Researcher: The target is ribonuclease P protein component: MRRSLTKSERLGKLSDIKRTFASGKRFSAPGAKLVFKTNELEYSRFMVTLVRNYGNSIQRNRAKRIGKEVFRLNKHRIKPGFDIVMVFFPNEDNYLPRETQMLKLLKKAGLYSSGGTQD

The starting nanobody, numbered sequentially like the target, is: EVKLVESGGGLVQPGGSLRLSCAASGSTFGLSIMGWYRQTPGKQRDLVADILYDGLTFYGDSVKGRFTISRDNTKNTVYLQMNSLKPEDTAVYYCYGGIPGRGDYWGQGTQVTVSS

Co-folded model of the target and the binder:
């Protein structure tokens, strides 16, 4: 199994992004918001975006890289068939806190596949 | 760079148990996810199990309930306890480690053979 995100797994087409925001389900937590909608594909597509006043270009690029990397390393935990947008607010610029935040939101949204538990 | 070294493979009878270990060394700062894949000749590597830094686990369907993954973050070591082994579990088991933004790292593999 590959852990890389393919180009097709990125949510990039403007019409799809607009459709997701227009009618998608929403969940919020301090520092982030999740918006998602079914996409009728056999796989999910992912996007990270930031609020307008997030920070300078260096801070914005770092935040996007972190969010994309969280998706890449955890995509097998995420249910297929959804267009998924993660919106970051200024709060955290480190991988582990953002991973915890994003996975918690995905779990609240019912998009998180159950993994095994310890015996 | 990161080095992953597996140990604990071998030959075992059906129904038996083995415990695999994998220690990460080198530039391990940021090591987030660790886990195990397995491969039989002519097939692609399949995810057996992985574990996040905070202990959250994931298991492949064929091993769920029989295998247990754990990690010791102070030693950068991941373990796979394999119980109720079946001939179908025969494979080369590879340790995996992921560092966000730097890449994916693989061990050299250890053979597990389940045979009467």
């Amino acid at each position: 199994m590959r852990r890389s995100l393919t180009k097709s797994e990125r949510l990039g087409k403007l019409s799809d992004i607009k459709r997701t925001f227009a009618s998608g389900k929403r969940f919020s937590a301090p520092g982030a918001k999740l918006v998602f909608k079914t996409n009728e594909l056999e796989y999910s597509r992912f996007m990270v975006t930031l609020v307008r006043n997030y920070g300078n270009s260096i801070q914005r690029n770092r935040a996007k890289r972190i969010g994309k990397e969280v998706f890449r390393l955890n995509k097998h935990r995420i249910k297929p068939g959804f267009d998924i947008v993660m919106v970051f607010f200024p709060n955290e610029d480190n991988y582990l806190p953002r991973e915890t935040q994003m996975l918690k939101l995905l779990k609240k949204a019912g998009l998180y596949s159950s993994g095994g538990t310890q015996d | 760079e990161v080095k992953l070294v597996e140990s604990g493979g071998g030959l075992v009878q059906p129904g038996g148990s083995l415990r695999l270990s994998c220690a990460a060394s080198g530039s391990t700062f940021g090591l987030s996810i660790m886990g195990w894949y397995r491969q039989t000749p002519g097939k692609q590597r399949d995810l057996v199990a992985d574990i996040l830094y905070d202990g959250l686990t994931f298991y492949g369907d064929s091993v769920k309930g029989r295998f247990t993954i754990s990690r010791d973050n102070t030693k950068n070591t991941v373990y796979l306890q394999m119980n109720s082994l079946k001939p179908e579990d025969t494979a080369v088991y590879y340790c995996y480690g992921g560092i966000p933004g730097r890449g994916d790292y693989w061990g050299q593999g250890t053979q597990v053979t389940v045979s009467s």

Modeller: Every structure and binding outcome here comes from computation rather than experiment.

Researcher: How is predicted binding affected by the binder edits Ile33Val and Phe58Leu?

Modeller: Very negatively, and no reliable pose emerges. In the starting design, our current lead, CDR1's Ile33 only grazes the target, while CDR2's Phe58 rests against the target's His76 and Arg77. Losing that aromatic face may be costly, but the two edits can't be separated.

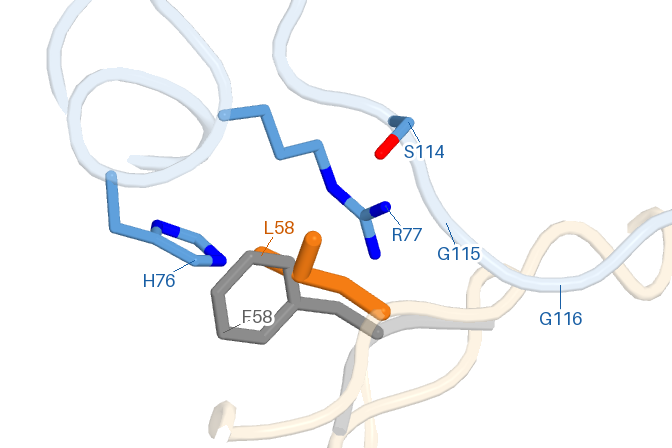
Phe58Leu near the target's His76 and Arg77, with the old side chain gray, the new one orange and target residues blue. Each close-up shows one of several predicted models, with close polar atoms joined by dashes; only those that persist from model to model count as bonds in the text.

Researcher: Following Asp50Glu, how does the binder compare with the current lead?

Modeller: It is predicted to bind far worse, with no dependable pose. Asp50, in CDR2, forms salt bridges with the target's Arg3 and Arg77 and a hydrogen bond to His76. Glutamate keeps the charge but adds a carbon, which suggests this site demands a precise reach.

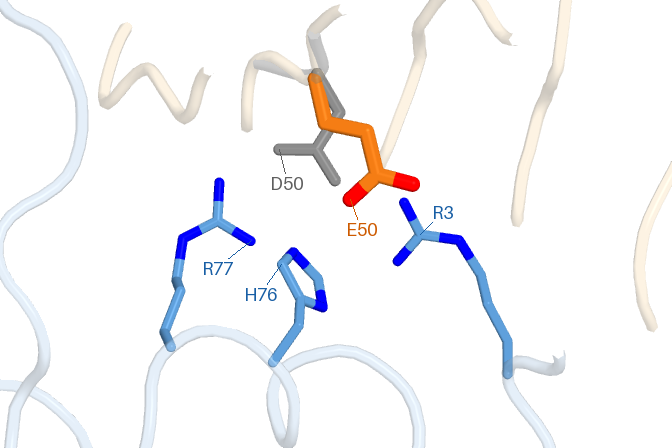
Asp50Glu laid onto the earlier pose, beside target Arg3, His76 and Arg77.

Researcher: Is the variant with Asp50Arg and Tyr53Phe a stronger binder?

Modeller: No, it is modelled as much weaker, and its placement is uncertain. Arginine would put positive charge between the two target arginines that Asp50 pairs with, a plausible source of repulsion. CDR2's Tyr53, which lies against target Leu96, also loses its hydroxyl, with unknown effect.

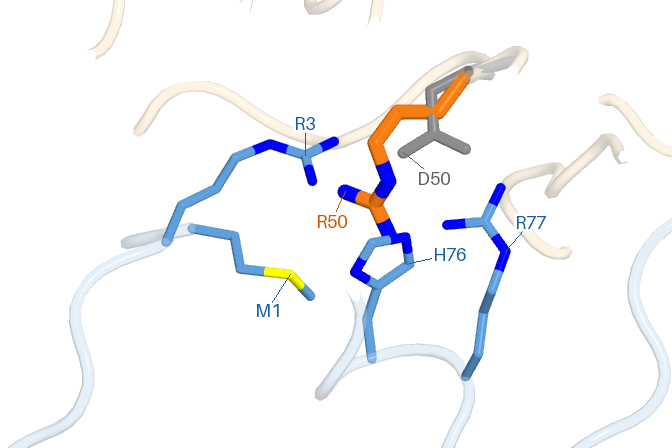
Asp50Arg laid onto the earlier pose, near target Arg3, His76 and Arg77.

Researcher: Would you label Asp50Gly with Gly101Phe a gain, a loss or neutral?

Modeller: A large predicted loss, without a trustworthy pose. Glycine has no side chain to make Asp50's salt bridges. In CDR3, Gly101 hydrogen-bonds through its backbone to target Glu69, and a bulky ring might disturb that. Either edit could contribute.

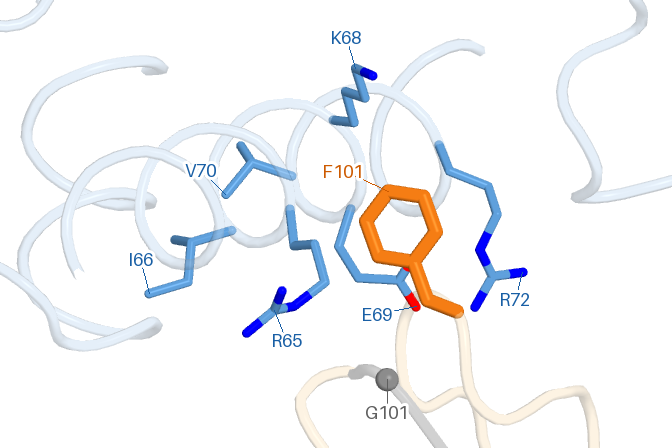
Gly101Phe laid onto the earlier pose, near target Arg65, Glu69 and Arg72.

Researcher: Does the variant with Leu52His and Gly101Ser bind less well than the current lead?

Modeller: Yes, less well in the prediction. The edits replace CDR2's Leu52, which leans on target Arg77, and the glycine bonded to Glu69. The variant has no convincing pose, so its contacts can't explain the drop.

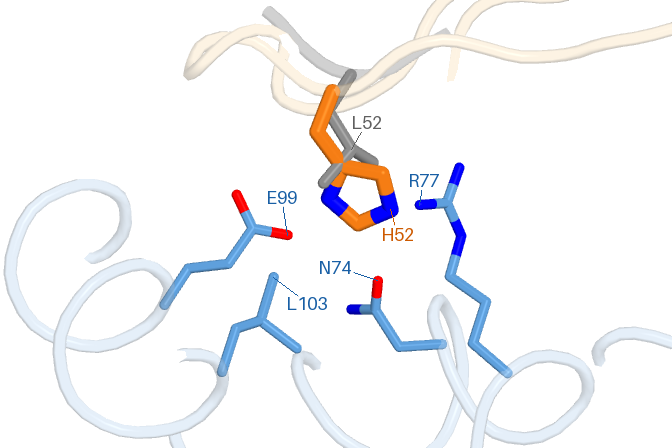
Leu52His among target Asn74, Arg77, Glu99 and Leu103.

Researcher: What does Tyr59Val do to binding?

Modeller: Very little, by the computation, so the current lead stays. CDR2's Tyr59 sits against target Gly116, whereas valine just brushes Gly115. Elsewhere, the binder's Ile33 settles against Leu73. The ring at position 59 appears dispensable.

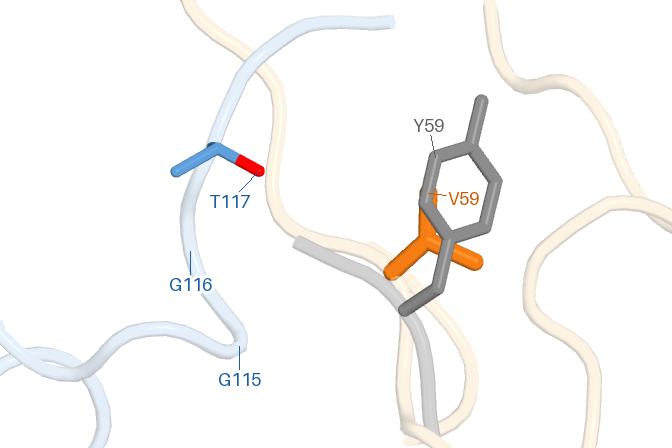
Tyr59Val beside target Gly115, Gly116 and Thr117.

Researcher: With Leu52Lys and Gly101Val, how does the binder compare?

Modeller: It is predicted to bind better and becomes the current lead, carrying both edits forward. Where leucine only rested on target Arg77, Lys52 makes a salt bridge with Glu99 and a hydrogen bond to Asn74. These may outweigh having Arg77's like charge nearby. Val101 keeps the backbone bond to Glu69 and adds packing against Arg65 and Glu69, so the credit can't be assigned to either edit alone.

The binder's Gln44 also gains a hydrogen bond to Arg2, and Tyr59 reaches Thr117, while Tyr53 and Leu56 lose their packing on Leu96 and Tyr112, respectively.

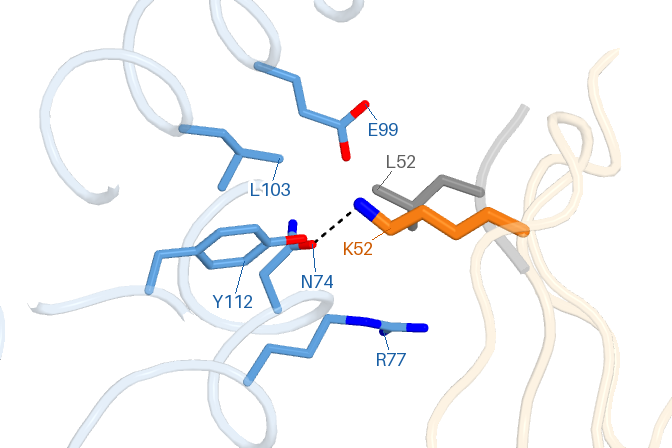
Leu52Lys among target Asn74, Arg77 and Glu99.

Researcher: Do Ile33Glu and Tyr96Gln make a stronger binder?

Modeller: No, a far weaker one is expected, and no clear pose is found. Ile33 lightly touches target Arg3, Leu73 and Arg77, and a charge may be hard to accommodate beside that leucine. Glutamine also removes the ring that CDR3's Tyr96 lays against Arg3. Their separate costs are unknown.

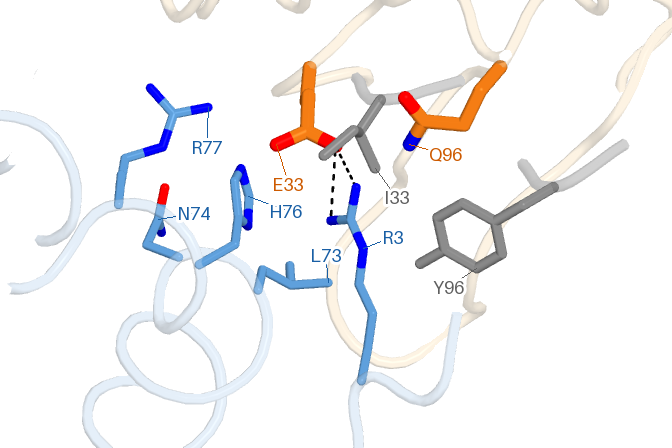
Ile33Glu and Tyr96Gln near target Arg3, Leu73 and Arg77.

Researcher: Gain, loss or neutral for Leu56Phe with Tyr59Gln?

Modeller: Neutral in the prediction, so neither is kept. CDR2's Leu56 hardly meets the target, whereas phenylalanine contacts Arg77, Tyr112, Ser114 and Gly116 and makes a backbone hydrogen bond to Arg77. However, Gln59 gives up tyrosine's packing on Gly116 and Thr117, and the bond from binder Gln44 to Arg2 goes. The gains and losses may cancel.

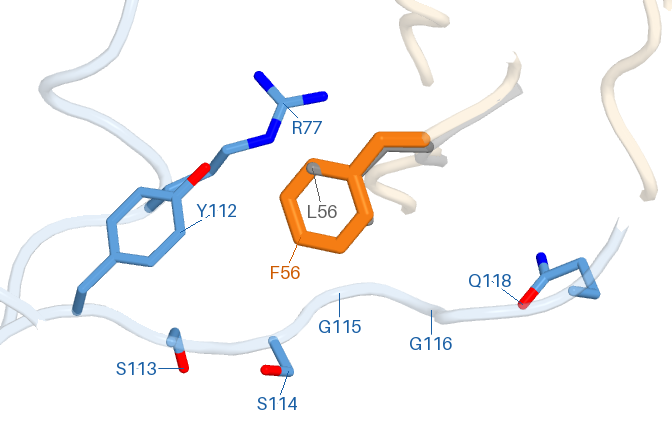
Leu56Phe near target Arg77, Tyr112, Ser114 and Gly116.

Researcher: Does Leu56Phe with Val101Pro bind less well than the current lead?

Modeller: Yes, it is computed to be weaker. Phe56 makes much the same contacts as before. Pro101 still touches target Glu69 but loses the backbone bond to it and the packing on Arg65, while the binder's Asp104 ends up near Glu69's like charge. Proline has no backbone NH to donate, making it the likelier cause, though it isn't tested alone.

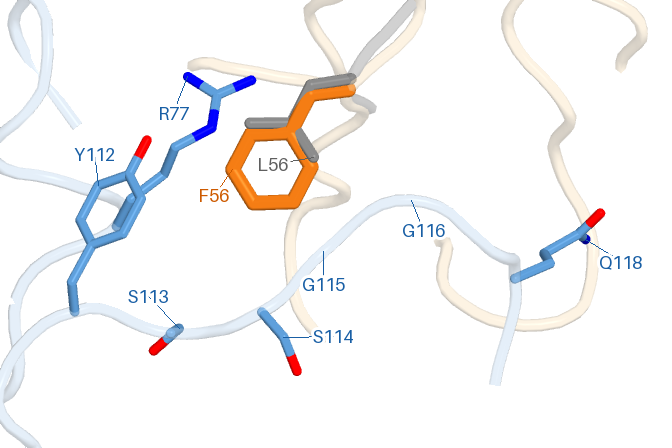
Leu56Phe near target Arg77, Tyr112, Ser114 and Gly115.

Researcher: How do Ile33Lys and Lys52His affect binding?

Modeller: Very negatively, according to the model, which finds no reliable pose. Lys33 would bring positive charge toward target Arg3 and Arg77. Histidine, shorter than lysine and mostly uncharged, is unlikely to preserve the salt bridge to Glu99. Both could matter.

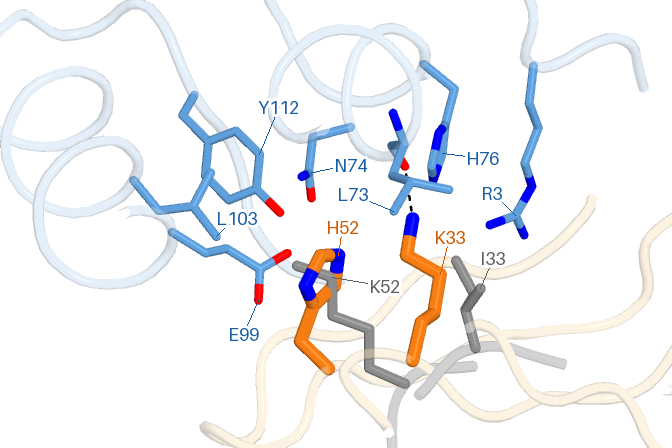
Lys52His and Ile33Lys near target Arg3, Leu73, Asn74 and Glu99.

Researcher: Following Lys52His and Val101Gly, how does the binder compare with the current lead?

Modeller: It is predicted to bind much worse. His52 touches target Glu99, but the salt bridge and the hydrogen bond to Asn74 are gone. Gly101 only skims Glu69, without valine's packing or backbone bond. This supports the value of Lys52 and Val101 together without separating them.

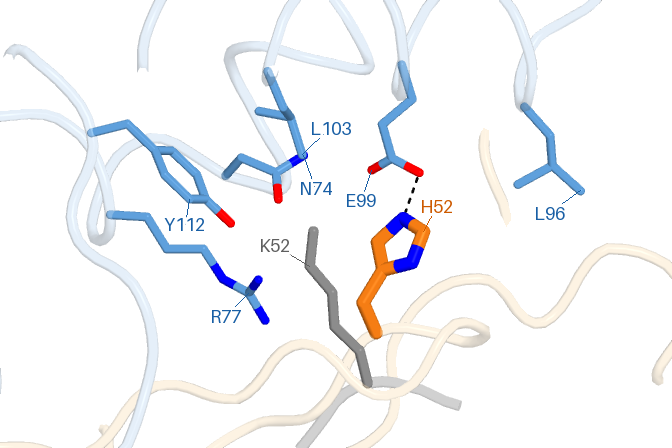
Lys52His near target Asn74, Arg77 and Glu99.

Researcher: Is the variant with Lys52Arg and Leu56Ile stronger?

Modeller: No, it is modelled as weaker. Arg52 retains the links to target Asn74 and Glu99 and lies against Arg77. Ile56 gains packing on Ser114 and a backbone bond to Arg77. Binder Gln44 loses its bond to Arg2, but that also happens in a neutral variant, so the contacts don't explain this result.

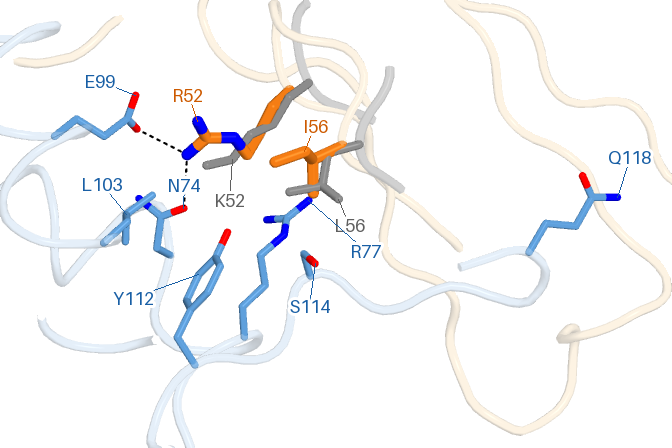
Lys52Arg and Leu56Ile near target Asn74, Arg77, Glu99 and Ser114.

Researcher: How would you label Lys52Arg with Pro100Phe?

Modeller: A large predicted loss, with the pose left uncertain. CDR3's Pro100 nestles against target Leu73 and Tyr95, and phenylalanine is both bulkier and less constraining to the loop. Arg52 can keep lysine's polar contacts, so I suspect position 100 adds to the damage, though neither edit is isolated.

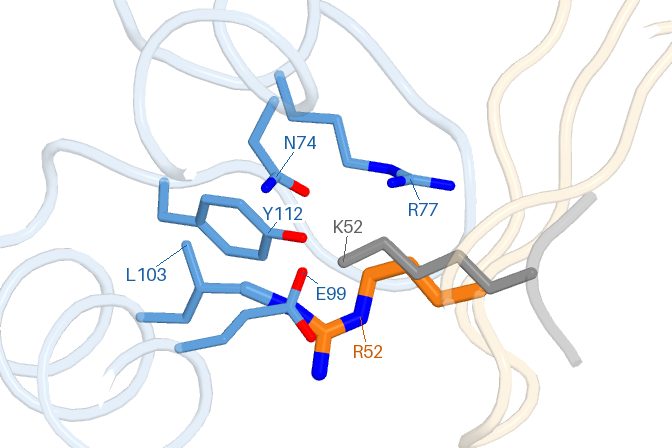
Lys52Arg among target Asn74, Arg77 and Glu99.

Researcher: Do Phe58Tyr and Tyr96Glu leave the binder holding the target less well?

Modeller: Yes, far less well in the prediction. Tyr58 rests on target His76 and Arg77 just as phenylalanine does. Glu96 trades aromatic packing on Arg3 for a salt bridge with it, and binder Gln44 lets go of Arg2. The new charge pair may not repay the lost ring, although the added hydroxyl at 58 could also be at fault.

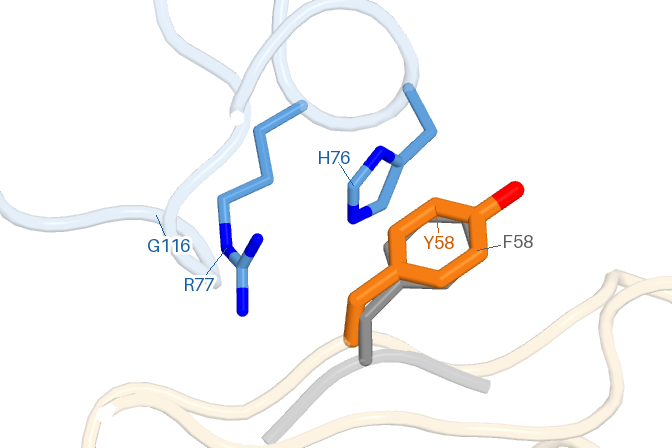
Phe58Tyr beside target His76, Arg77 and Gly116.

Researcher: How is binding affected by Tyr59Asn and Pro100Met?

Modeller: Very negatively in the computation, with no credible pose. Tyr59 lies on target Gly116 and Thr117, but other variants replace it at little apparent cost. That points toward Pro100, whose compact, rigid ring may fit Leu73 and Tyr95 better than a flexible methionine.

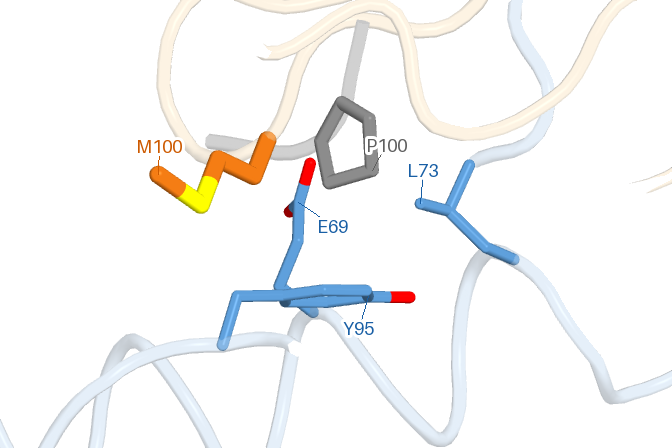
Pro100Met near target Glu69, Leu73 and Tyr95.

Researcher: With Thr57Tyr and Tyr59Val, how does the binder compare with the current lead?

Modeller: It is predicted to bind better and takes over as the current lead, with both edits. CDR2's Thr57 hydrogen-bonds to the backbone of target Gly116 and Thr117. Tyr57 pairs backbone to backbone with Gly115 and Gly116 and lies across both glycines and Thr117. The binder's Ile51, Gly55 and Arg71 also engage Gln118, though Gln44 loses its bond to Arg2.

Val59 makes no lasting contact and was neutral alone in the starting design, so Tyr57 is the likelier contributor. Glycines leave the target's backbone exposed, which may suit a flat ring.

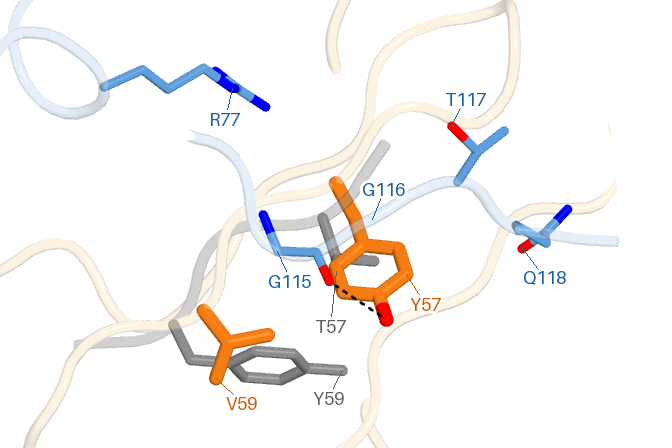
Thr57Tyr and Tyr59Val along target Gly115, Gly116, Thr117 and Gln118.

Researcher: Is the Ser32His variant a stronger binder?

Modeller: Yes, it is predicted to be stronger and becomes the current lead. CDR1's Ser32 has no consistent target contact by this stage. Histidine reaches further, resting on target Leu96 and hydrogen-bonding to Glu99, so its polar ring seems well suited to a spot where hydrophobic and acidic residues meet. The binder's Ile33 also closes onto Leu73, while Tyr37 loses its packing on Arg3.

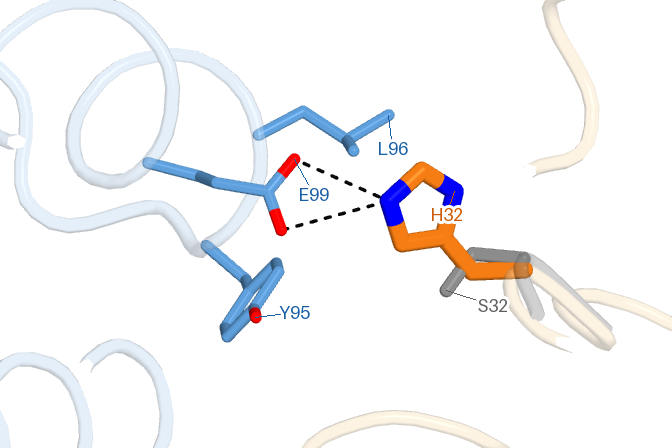
Ser32His beside target Tyr95, Leu96 and Glu99.

Researcher: Which design is best overall?

Modeller: That one, carrying Ser32His, Leu52Lys, Thr57Tyr, Tyr59Val and Gly101Val. It has a confidently modelled interface and is predicted to bind far better than the starting design. Its sequence is: EVKLVESGGGLVQPGGSLRLSCAASGSTFGLHIMGWYRQTPGKQRDLVADIKYDGLYFVGDSVKGRFTISRDNTKNTVYLQMNSLKPEDTAVYYCYGGIPVRGDYWGQGTQVTVSS

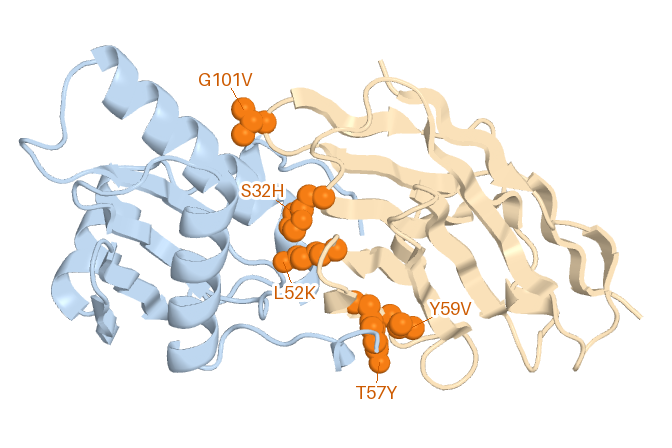
The final complex, with the target pale blue, the binder pale orange and side chains that differ from the start as orange spheres.

Researcher: What does this target want from a binder?

Modeller: The predictions favor a short acidic side chain, Asp50, facing the target's Arg3, His76 and Arg77, with the aromatic Phe58 and Tyr96 against the same cluster. At target Glu99, they favor Lys52 for a salt bridge and His32 for a hydrogen bond with packing on Leu96.

They also favor compact hydrophobic residues along the target's helices: Ile33 on Leu73, Pro100 on Leu73 and Tyr95, and Val101 with its backbone free to bond to Glu69. Nearby, binder Asp104 pairs with Arg72. The target's strand around Gly115 and Gly116 suits backbone pairing and a ring at binder position 57, while position 59 appears tolerant.

The predictions argue against lengthening Asp50 or removing its charge. Less firmly, since these edits come in pairs, they disfavor a charge at 33, histidine or arginine at 52, losing the ring at 96, a larger residue at 100 and proline at 101. Extra contacts, even a new salt bridge, don't guarantee better predicted binding.